The target was a carboxymuconolactone decarboxylase family protein from Corynebacterium.

Target sequence: MSSDSAVPAYRTTTQYKALVNMLKTVRAGIRDSGLDKSTAELMNLLSSSINGCEACWVTHAREARRVGVDEQKMQILQYMEPRAAIRHEVFSASEQAALYFAFAFTVPAEDLISEARREASRYFSSEQLTAMEWLTIAINSFNRITIAHEDDADA

Starting binder sequence: DEELERQMSPLGRRIYRRMKRLRRFGPSAVVRYLARVDIGYISPFILQVLTPEEKEEYRRQRR

The two are predicted to dock like this:
């Protein structure tokens, strides 16, 4: 239990704490799979941009910079329409596949997830693919709860 | 203006709209907001829609 009145109430719930614990296992899965940290942050950035989560964007952009993500890549994910961004030449083939995977898990449509998984399997092991799908599930969950409780000063 | 937003991500459109709302508080408020969300130098997407006053304020703050 936090004594700091600055901690938002939704973060003190049992359910939010369970989500944070799940994130720890997701991070362990990424590490154990050998998935490149920069690739993981590109996926977090794309999902956060699609969902319009400004707070999540800022958090993950700082981490992306720390792990060496190029500033042009971040600018493209932040502002460019997602389907165009995914295919941008600044990204390698494996990065484009990872972004497509994150897109499919963020905005699923008939056959899109299976198509994206098939494409990603050209570049990533089955262990990495498992880590990638749970990463995207986690970021989308955090995007949603964060947006739902975002400061409404701009509402 | 609709054409520009159509080419943007959902987050980009949100930032653009918030930036425009902050204009009523002056260029310093706009630049402070952008410095937080762009986490560095002004993105080319945003640079093209800044007023001369906002561009001047950005240069002053980088000193």
């Amino acid at each position: 239990m936090s004594s700091d009145s600055a901690v938002p109430a939704y973060r003190t719930t049992t359910q939010y704490k369970a989500l944070v614990n799940m994130l720890k296992t997701v991070r362990a899965g990424i590490r154990d799979s050998g998935l490149d940290k920069s690739t993981a942050e590109l996926m977090n950035l794309l999902s956060s941009s699609i969902n319009g989560c400004e707070a999540c964007w800022v958090t993950h952009a700082r981490e992306a910079r720390r792990v060496g993500v190029d500033e042009q890549k971040m600018q493209i994910l932040q502002y460019m329409e997602p389907r165009a961004a995914i295919r941008h030449e600044v990204f390698s083939a494996s990065e484009q596949a990872a972004l497509y995977f994150a897109f499919a898990f963020t905005v699923p449509a008939e056959d899109l997830i299976s198509e994206a998984r098939r494409e990603a399997s050209r570049y990533f092991s089955s262990e990495q693919l498992t880590a990638m799908e749970w990463l995207t599930i986690a970021i989308n969950s955090f995007n949603r709860i964060t947006i739902a409780h975002e400061d409404d000063a701009d509402a | 203006d609709e054409e520009l937003e159509r080419q943007m991500s959902p987050l980009g459109r949100r930032i653009y709209r918030r930036m425009k709302r902050l204009r009523r508080f002056g260029p310093s408020a706009v630049v402070r907001y952008l410095a937080r969300v762009d986490i560095g130098y002004i993105s080319p997407f945003i640079l093209q829609v800044l007023t001369p006053e906002e561009k001047e304020e950005y240069r002053r703050q980088r000193r």

All structures, and all effects of substitutions on binding, were computed rather than measured.

## Variant 1: I15L/F45M

After I15L/F45M, the interface was predicted to be less stable than in the starting design. In binder helix 2, Leu15 kept the contacts of isoleucine with target Gln78 and Tyr79 and added Glu54. In the binder loop, Met45 still lay against target Tyr79 but no longer reached Met80. Losing the aromatic ring may have outweighed the gain, although neither substitution was tested alone.

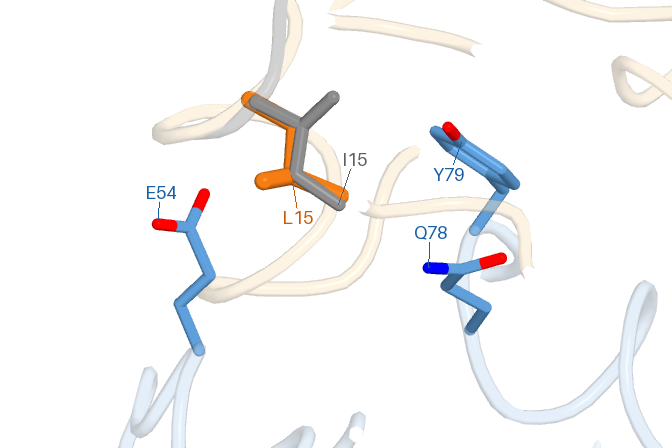
I15L beside target Glu54, Gln78 and Tyr79, with the old side chain gray, the new one orange and target residues blue. These views use one predicted model apiece and draw its polar contacts as dashes; the text follows the consensus of the predictions, so the two can differ.

## Variant 2: Q48P

Predicted affinity increased following Q48P, and this variant became the best design so far. Neither residue at this loop position made steady contact with the target, but binder Arg14 gained a salt bridge to target Asp151. Proline restricts the backbone and may have helped indirectly by stiffening the loop.

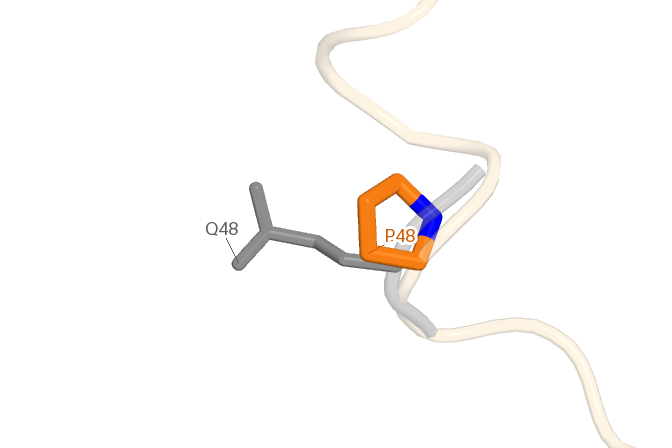
Q48P, with no target residue near enough to be drawn.

## Variant 3: L11R

The binder was modified by L11R, and its computed affinity fell sharply. In helix 2, Leu11 had nestled among target Ser49, Gly52, Glu54 and Trp57. Arginine formed a salt bridge with target Glu54 and a hydrogen bond to Gln78, but binder Arg18 and Tyr33 lost their bonds to Glu54. The new charge probably competed with an existing polar network.

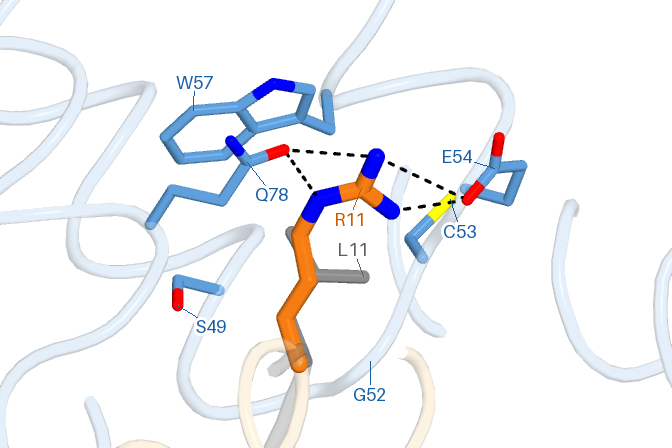
L11R among target Ser49, Gly52, Glu54, Trp57 and Gln78.

## Variant 4: Y33N/R36K

Y33N/R36K left the modelled hold on the target much looser than in the best design so far. Both helix 3 residues had engaged target Glu54, Tyr33 through packing and a hydrogen bond, and Arg36 through a salt bridge. Asn33 made no lasting contact, and Lys36 only grazed target Val58. The shorter side chains apparently could not reach the carboxylate, though their separate costs were unresolved.

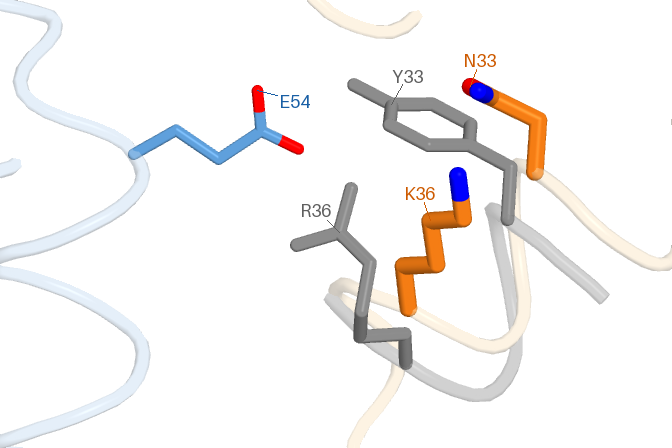
Y33N and R36K with target Glu54.

## Variant 5: I46M

Under I46M, predicted affinity moved upward, and the substitution was carried forward with Q48P. This loop residue rested against target Tyr79 both before and after, so the contacts alone did not explain the gain. Flexible, unbranched methionine may have fitted the aromatic ring more closely.

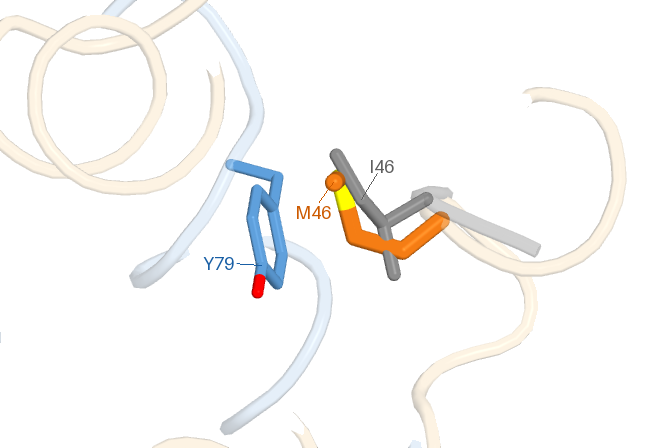
I46M beside target Tyr79.

## Variant 6: L11V/P44S

The modelled interface after L11V/P44S was far less stable. Binder Val11 retained the partners of leucine and added target Gln78. In the binder loop, Ser44 largely lost the packing of proline against target Gln75, and Tyr41 lost its hydrogen bond to target Glu71. A poorer fit of the shorter valine, a more mobile loop, or both could have been responsible.

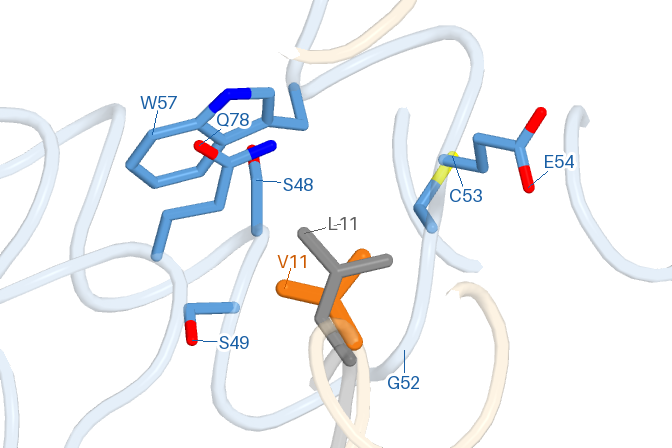
L11V among target Ser49, Gly52, Glu54, Trp57 and Gln78.

## Variant 7: V37I

Relative to the best design so far, computed affinity decreased greatly following V37I. This helix 3 residue remained against target Glu54 but lost its backbone hydrogen bond to Gln78. Its neighbor, binder Asp38, lost both packing and hydrogen bonding with target Tyr79. The site seemed too tight to accept another carbon without shifting the end of the helix.

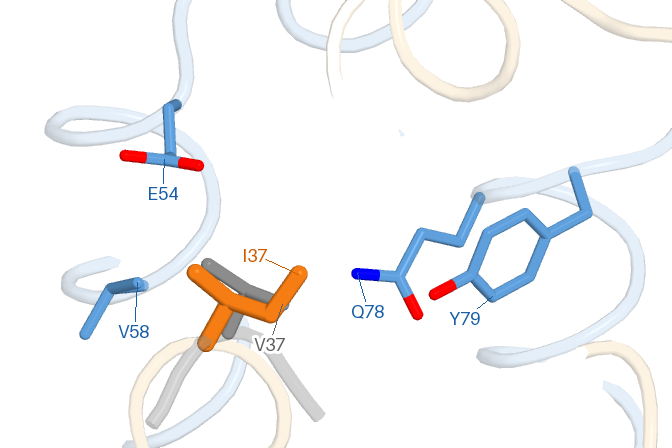
V37I with target Glu54, Val58, Gln78 and Tyr79.

## Variant 8: S43V/M46W

With S43V/M46W in the binder loop, predicted affinity fell steeply. Ser43 had lain against target Tyr79, whereas Val43 had no steady partner. Trp46 kept contact with that tyrosine, but binder Asp38 lost its packing there, and binder Tyr41 lost its hydrogen bond to target Glu71. Added bulk at either position may have displaced the loop.

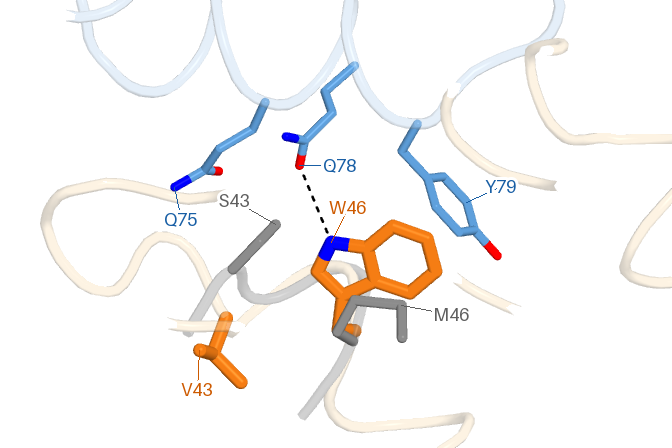
S43V and M46W near target Gln75, Gln78 and Tyr79.

## Variant 9: I39G/P52E

I39G/P52E tightened the predicted hold on the target, and both substitutions joined the best design so far. Binder Ile39, just after helix 3, had contacted target Val58, Ala61, Arg62 and Arg65. Glycine only brushed Arg65, which now formed a hydrogen bond with the backbone of binder Asp38. It may have allowed a more favorable turn, but Glu52 in binder helix 4 could also have contributed, despite making no steady target contact.

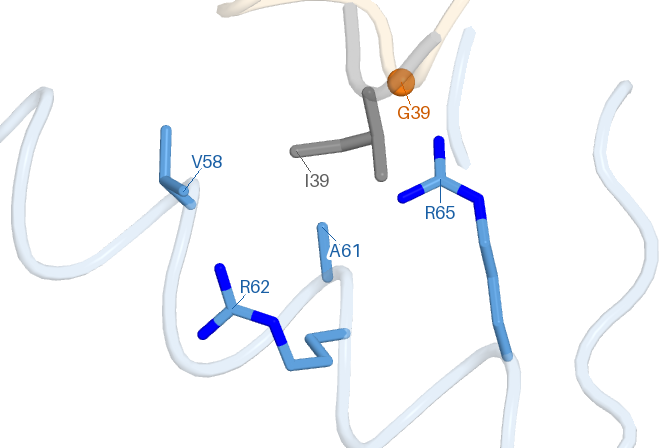
I39G with target Val58, Ala61, Arg62 and Arg65.

## Variant 10: P10Y/R18K

Under P10Y/R18K, computed affinity hardly moved, and the pair was not retained. In helix 2, Tyr10 kept contact with target Ile50 and exchanged Pro82 for Asn51 and Gly52. Binder Lys18 preserved the salt bridge to target Glu54 but not that to Glu150. Both changes appeared tolerable, although opposing effects could have cancelled.

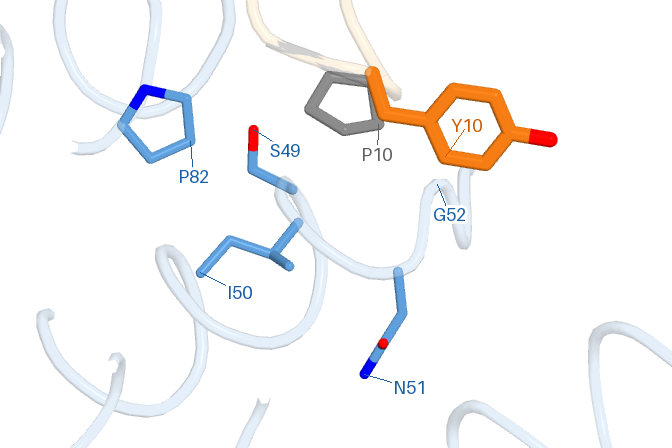
P10Y near target Ile50, Asn51, Gly52 and Pro82.

## Variant 11: L34I

The interface after L34I was predicted to be less stable. In helix 3, Leu34 had made only glancing contact with target Tyr79, which isoleucine did not sustain. Elsewhere, binder Arg14 lost its hydrogen bond to the backbone of target Gly52. These contacts explained little, and branching near the backbone may instead have disturbed packing within the binder.

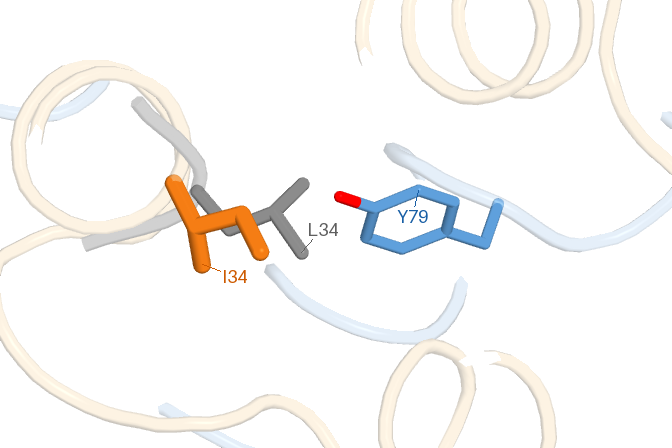
L34I beside target Tyr79.

## Variant 12: V37N

Predicted affinity decreased markedly following V37N. Asparagine only skimmed target Glu54, Val58 and Arg65, and the backbone hydrogen bond to Gln78 disappeared. Binder Tyr33 also disengaged from target Glu54, and a new salt bridge between binder Asp38 and target Arg65 did not compensate. Together with V37I, this suggested a need for a small, nonpolar side chain.

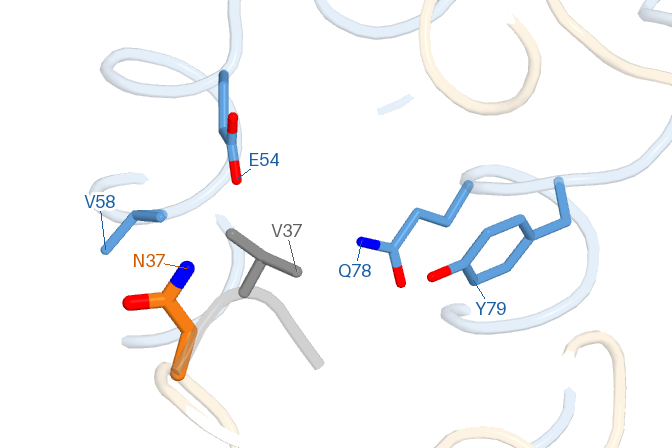
V37N with target Glu54, Val58, Gln78 and Tyr79.

## Variant 13: Y33L

When the binder was altered by Y33L, its modelled affinity fell substantially. Leucine scarcely reached target Glu54, where tyrosine had supplied both ring packing and a hydrogen bond. This single substitution isolated the importance of binder Tyr33 and implied that hydrophobic character alone was insufficient.

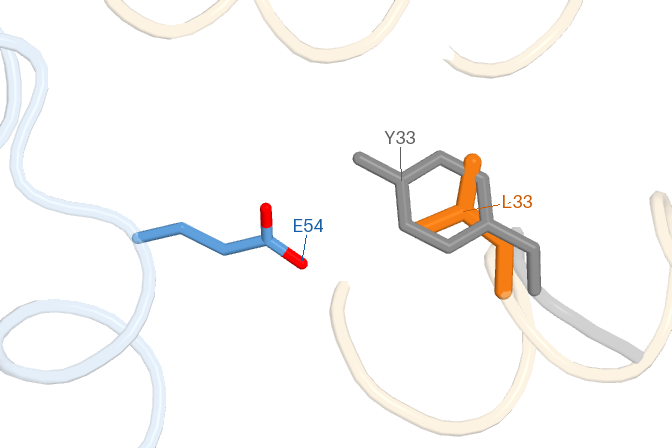
Y33L beside target Glu54.

## Variant 14: R14Q

R14Q left the predicted hold about as it was and was not carried forward. In helix 2, glutamine preserved the packing against target Gly52 and the hydrogen bond to its backbone, while giving up the salt bridge to Glu150. A hydrogen bond donor therefore seemed sufficient here, with or without a charge.

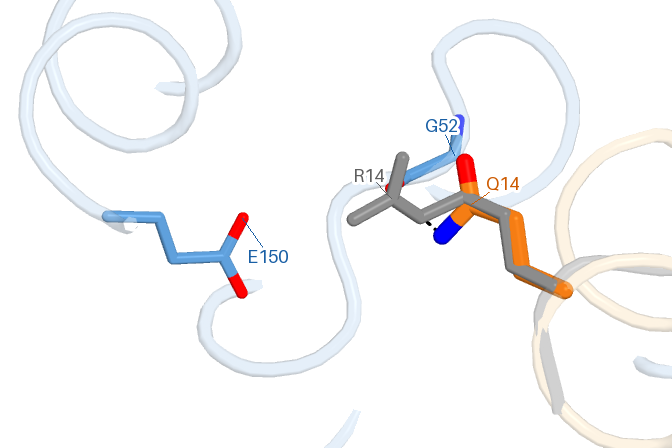
R14Q with target Gly52 and Glu150.

## Variant 15: L11Q

Under L11Q, computed affinity moved far downward. Glutamine kept the backbone hydrogen bond with target Ser49 but lost the contact that leucine had made with Trp57. A polar amide was probably a poor match beside this indole ring. With the arginine and valine variants, the result pointed to a preference for both the shape and the hydrophobicity of leucine.

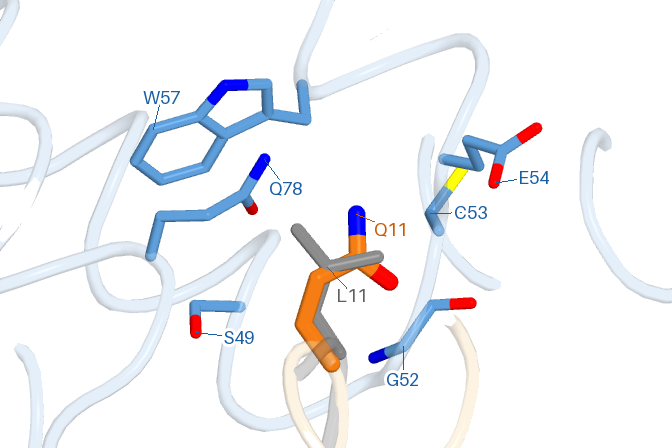
L11Q among target Ser49, Gly52, Glu54, Trp57 and Gln78.

## Variant 16: R6Y/Y41F

After R6Y/Y41F, the modelled interface was less stable. Position 6, in helix 1, remained in marginal contact with target Glu81. In the binder loop, Phe41 still rested against target Glu71 but lacked the hydroxyl that had bonded to Glu71 and Gln75. That loss was the likelier cause, although it was not tested separately.

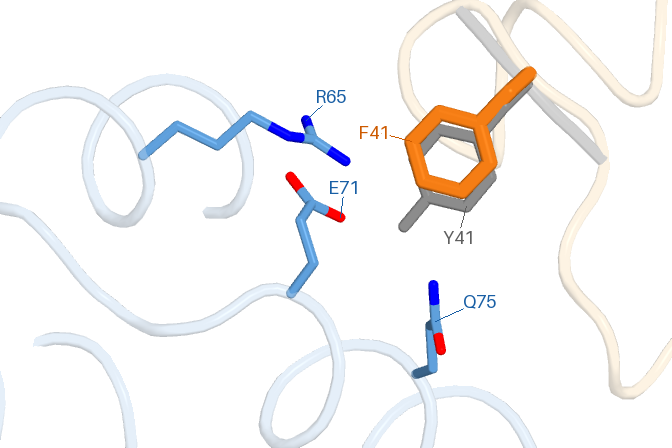
Y41F near target Arg65, Glu71 and Gln75.

## Variant 17: G39Q

Compared with the best design so far, predicted affinity decreased sharply following G39Q. Where glycine had hardly met the target, glutamine formed hydrogen bonds to target Arg65 and the backbone of Val58, and lay against Arg65. These added contacts did not explain the decline. As in the comparison with isoleucine, the backbone freedom of glycine may have mattered more than side-chain interactions.

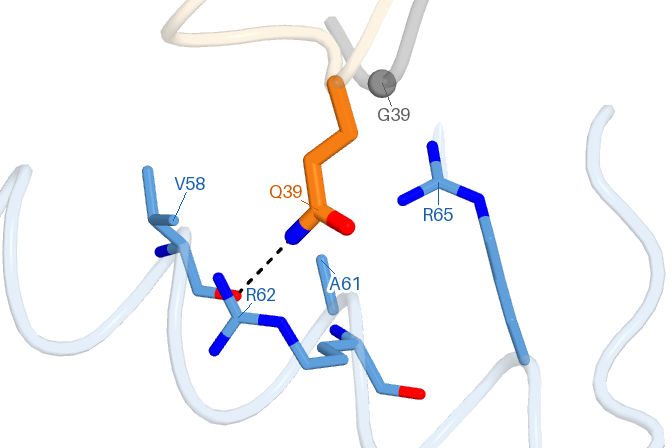
G39Q with target Val58, Ala61, Arg62 and Arg65.

## Variant 18: R18V/R36L

R18V/R36L left the computed hold on the target far looser. Binder Val18 lost the salt bridges to target Glu54 and Glu150, while binder Leu36 lost that to Glu54 and only grazed target Val58. Since bridges to Glu150 had seemed dispensable earlier, removing positive charge around Glu54 was the more plausible cause, though neither substitution could be singled out.

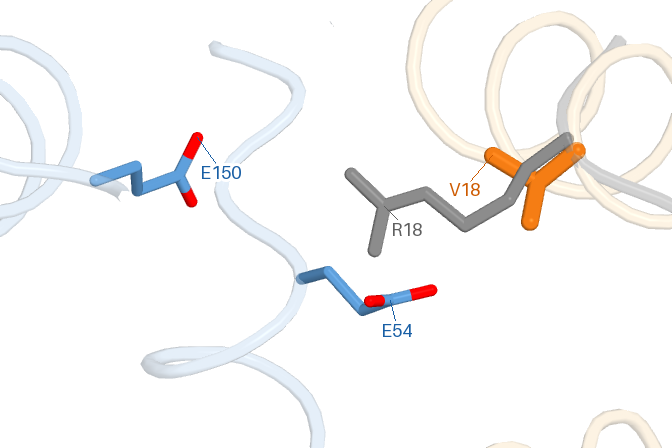
R18V with target Glu54 and Glu150.

## The final design and the preferences of the target

The best design overall was variant 9, which carried I39G/I46M/Q48P/P52E and was predicted to bind far better than the starting design.

Final binder sequence: DEELERQMSPLGRRIYRRMKRLRRFGPSAVVRYLARVDGGYISPFMLPVLTEEEKEEYRRQRR

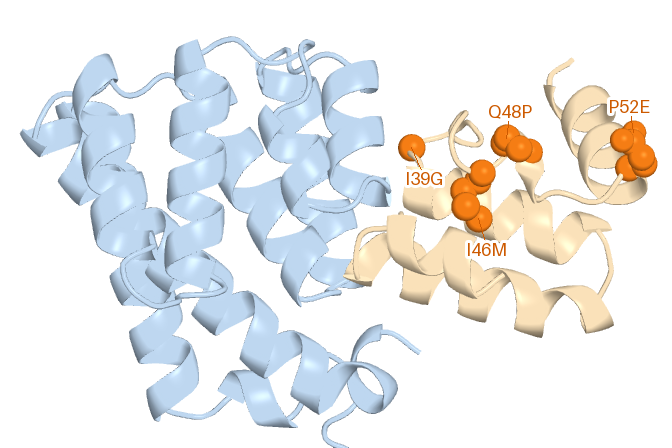
The final complex, with the target pale blue, the binder pale orange and side chains that differ from the start as orange spheres.

The predictions favored a binder that engaged two regions of the target. Around target Glu54 and Trp57, they favored leucine at binder position 11, a hydrogen-bonding tyrosine at 33, a compact valine at 37, and positive side chains at 18 and 36 long enough to reach the carboxylate. Along target Glu71 to Met80, they favored methionine at binder position 46 and, on the evidence of paired substitutions, retention of Tyr41, Ser43, Pro44 and Phe45. Binder Gln7, Ser9, Gly12 and Asp38 supplied further hydrogen bonds but were never varied.

Loop conformation also appeared to matter, with glycine preferred at binder position 39 and proline at 48 despite little or no target contact, whereas salt bridges to target Glu150 seemed optional. The predictions disfavored polar residues at binder positions 11 and 37, extra bulk at 37 and 39, and removal of the partners of target Glu54, even when the substitution created new contacts.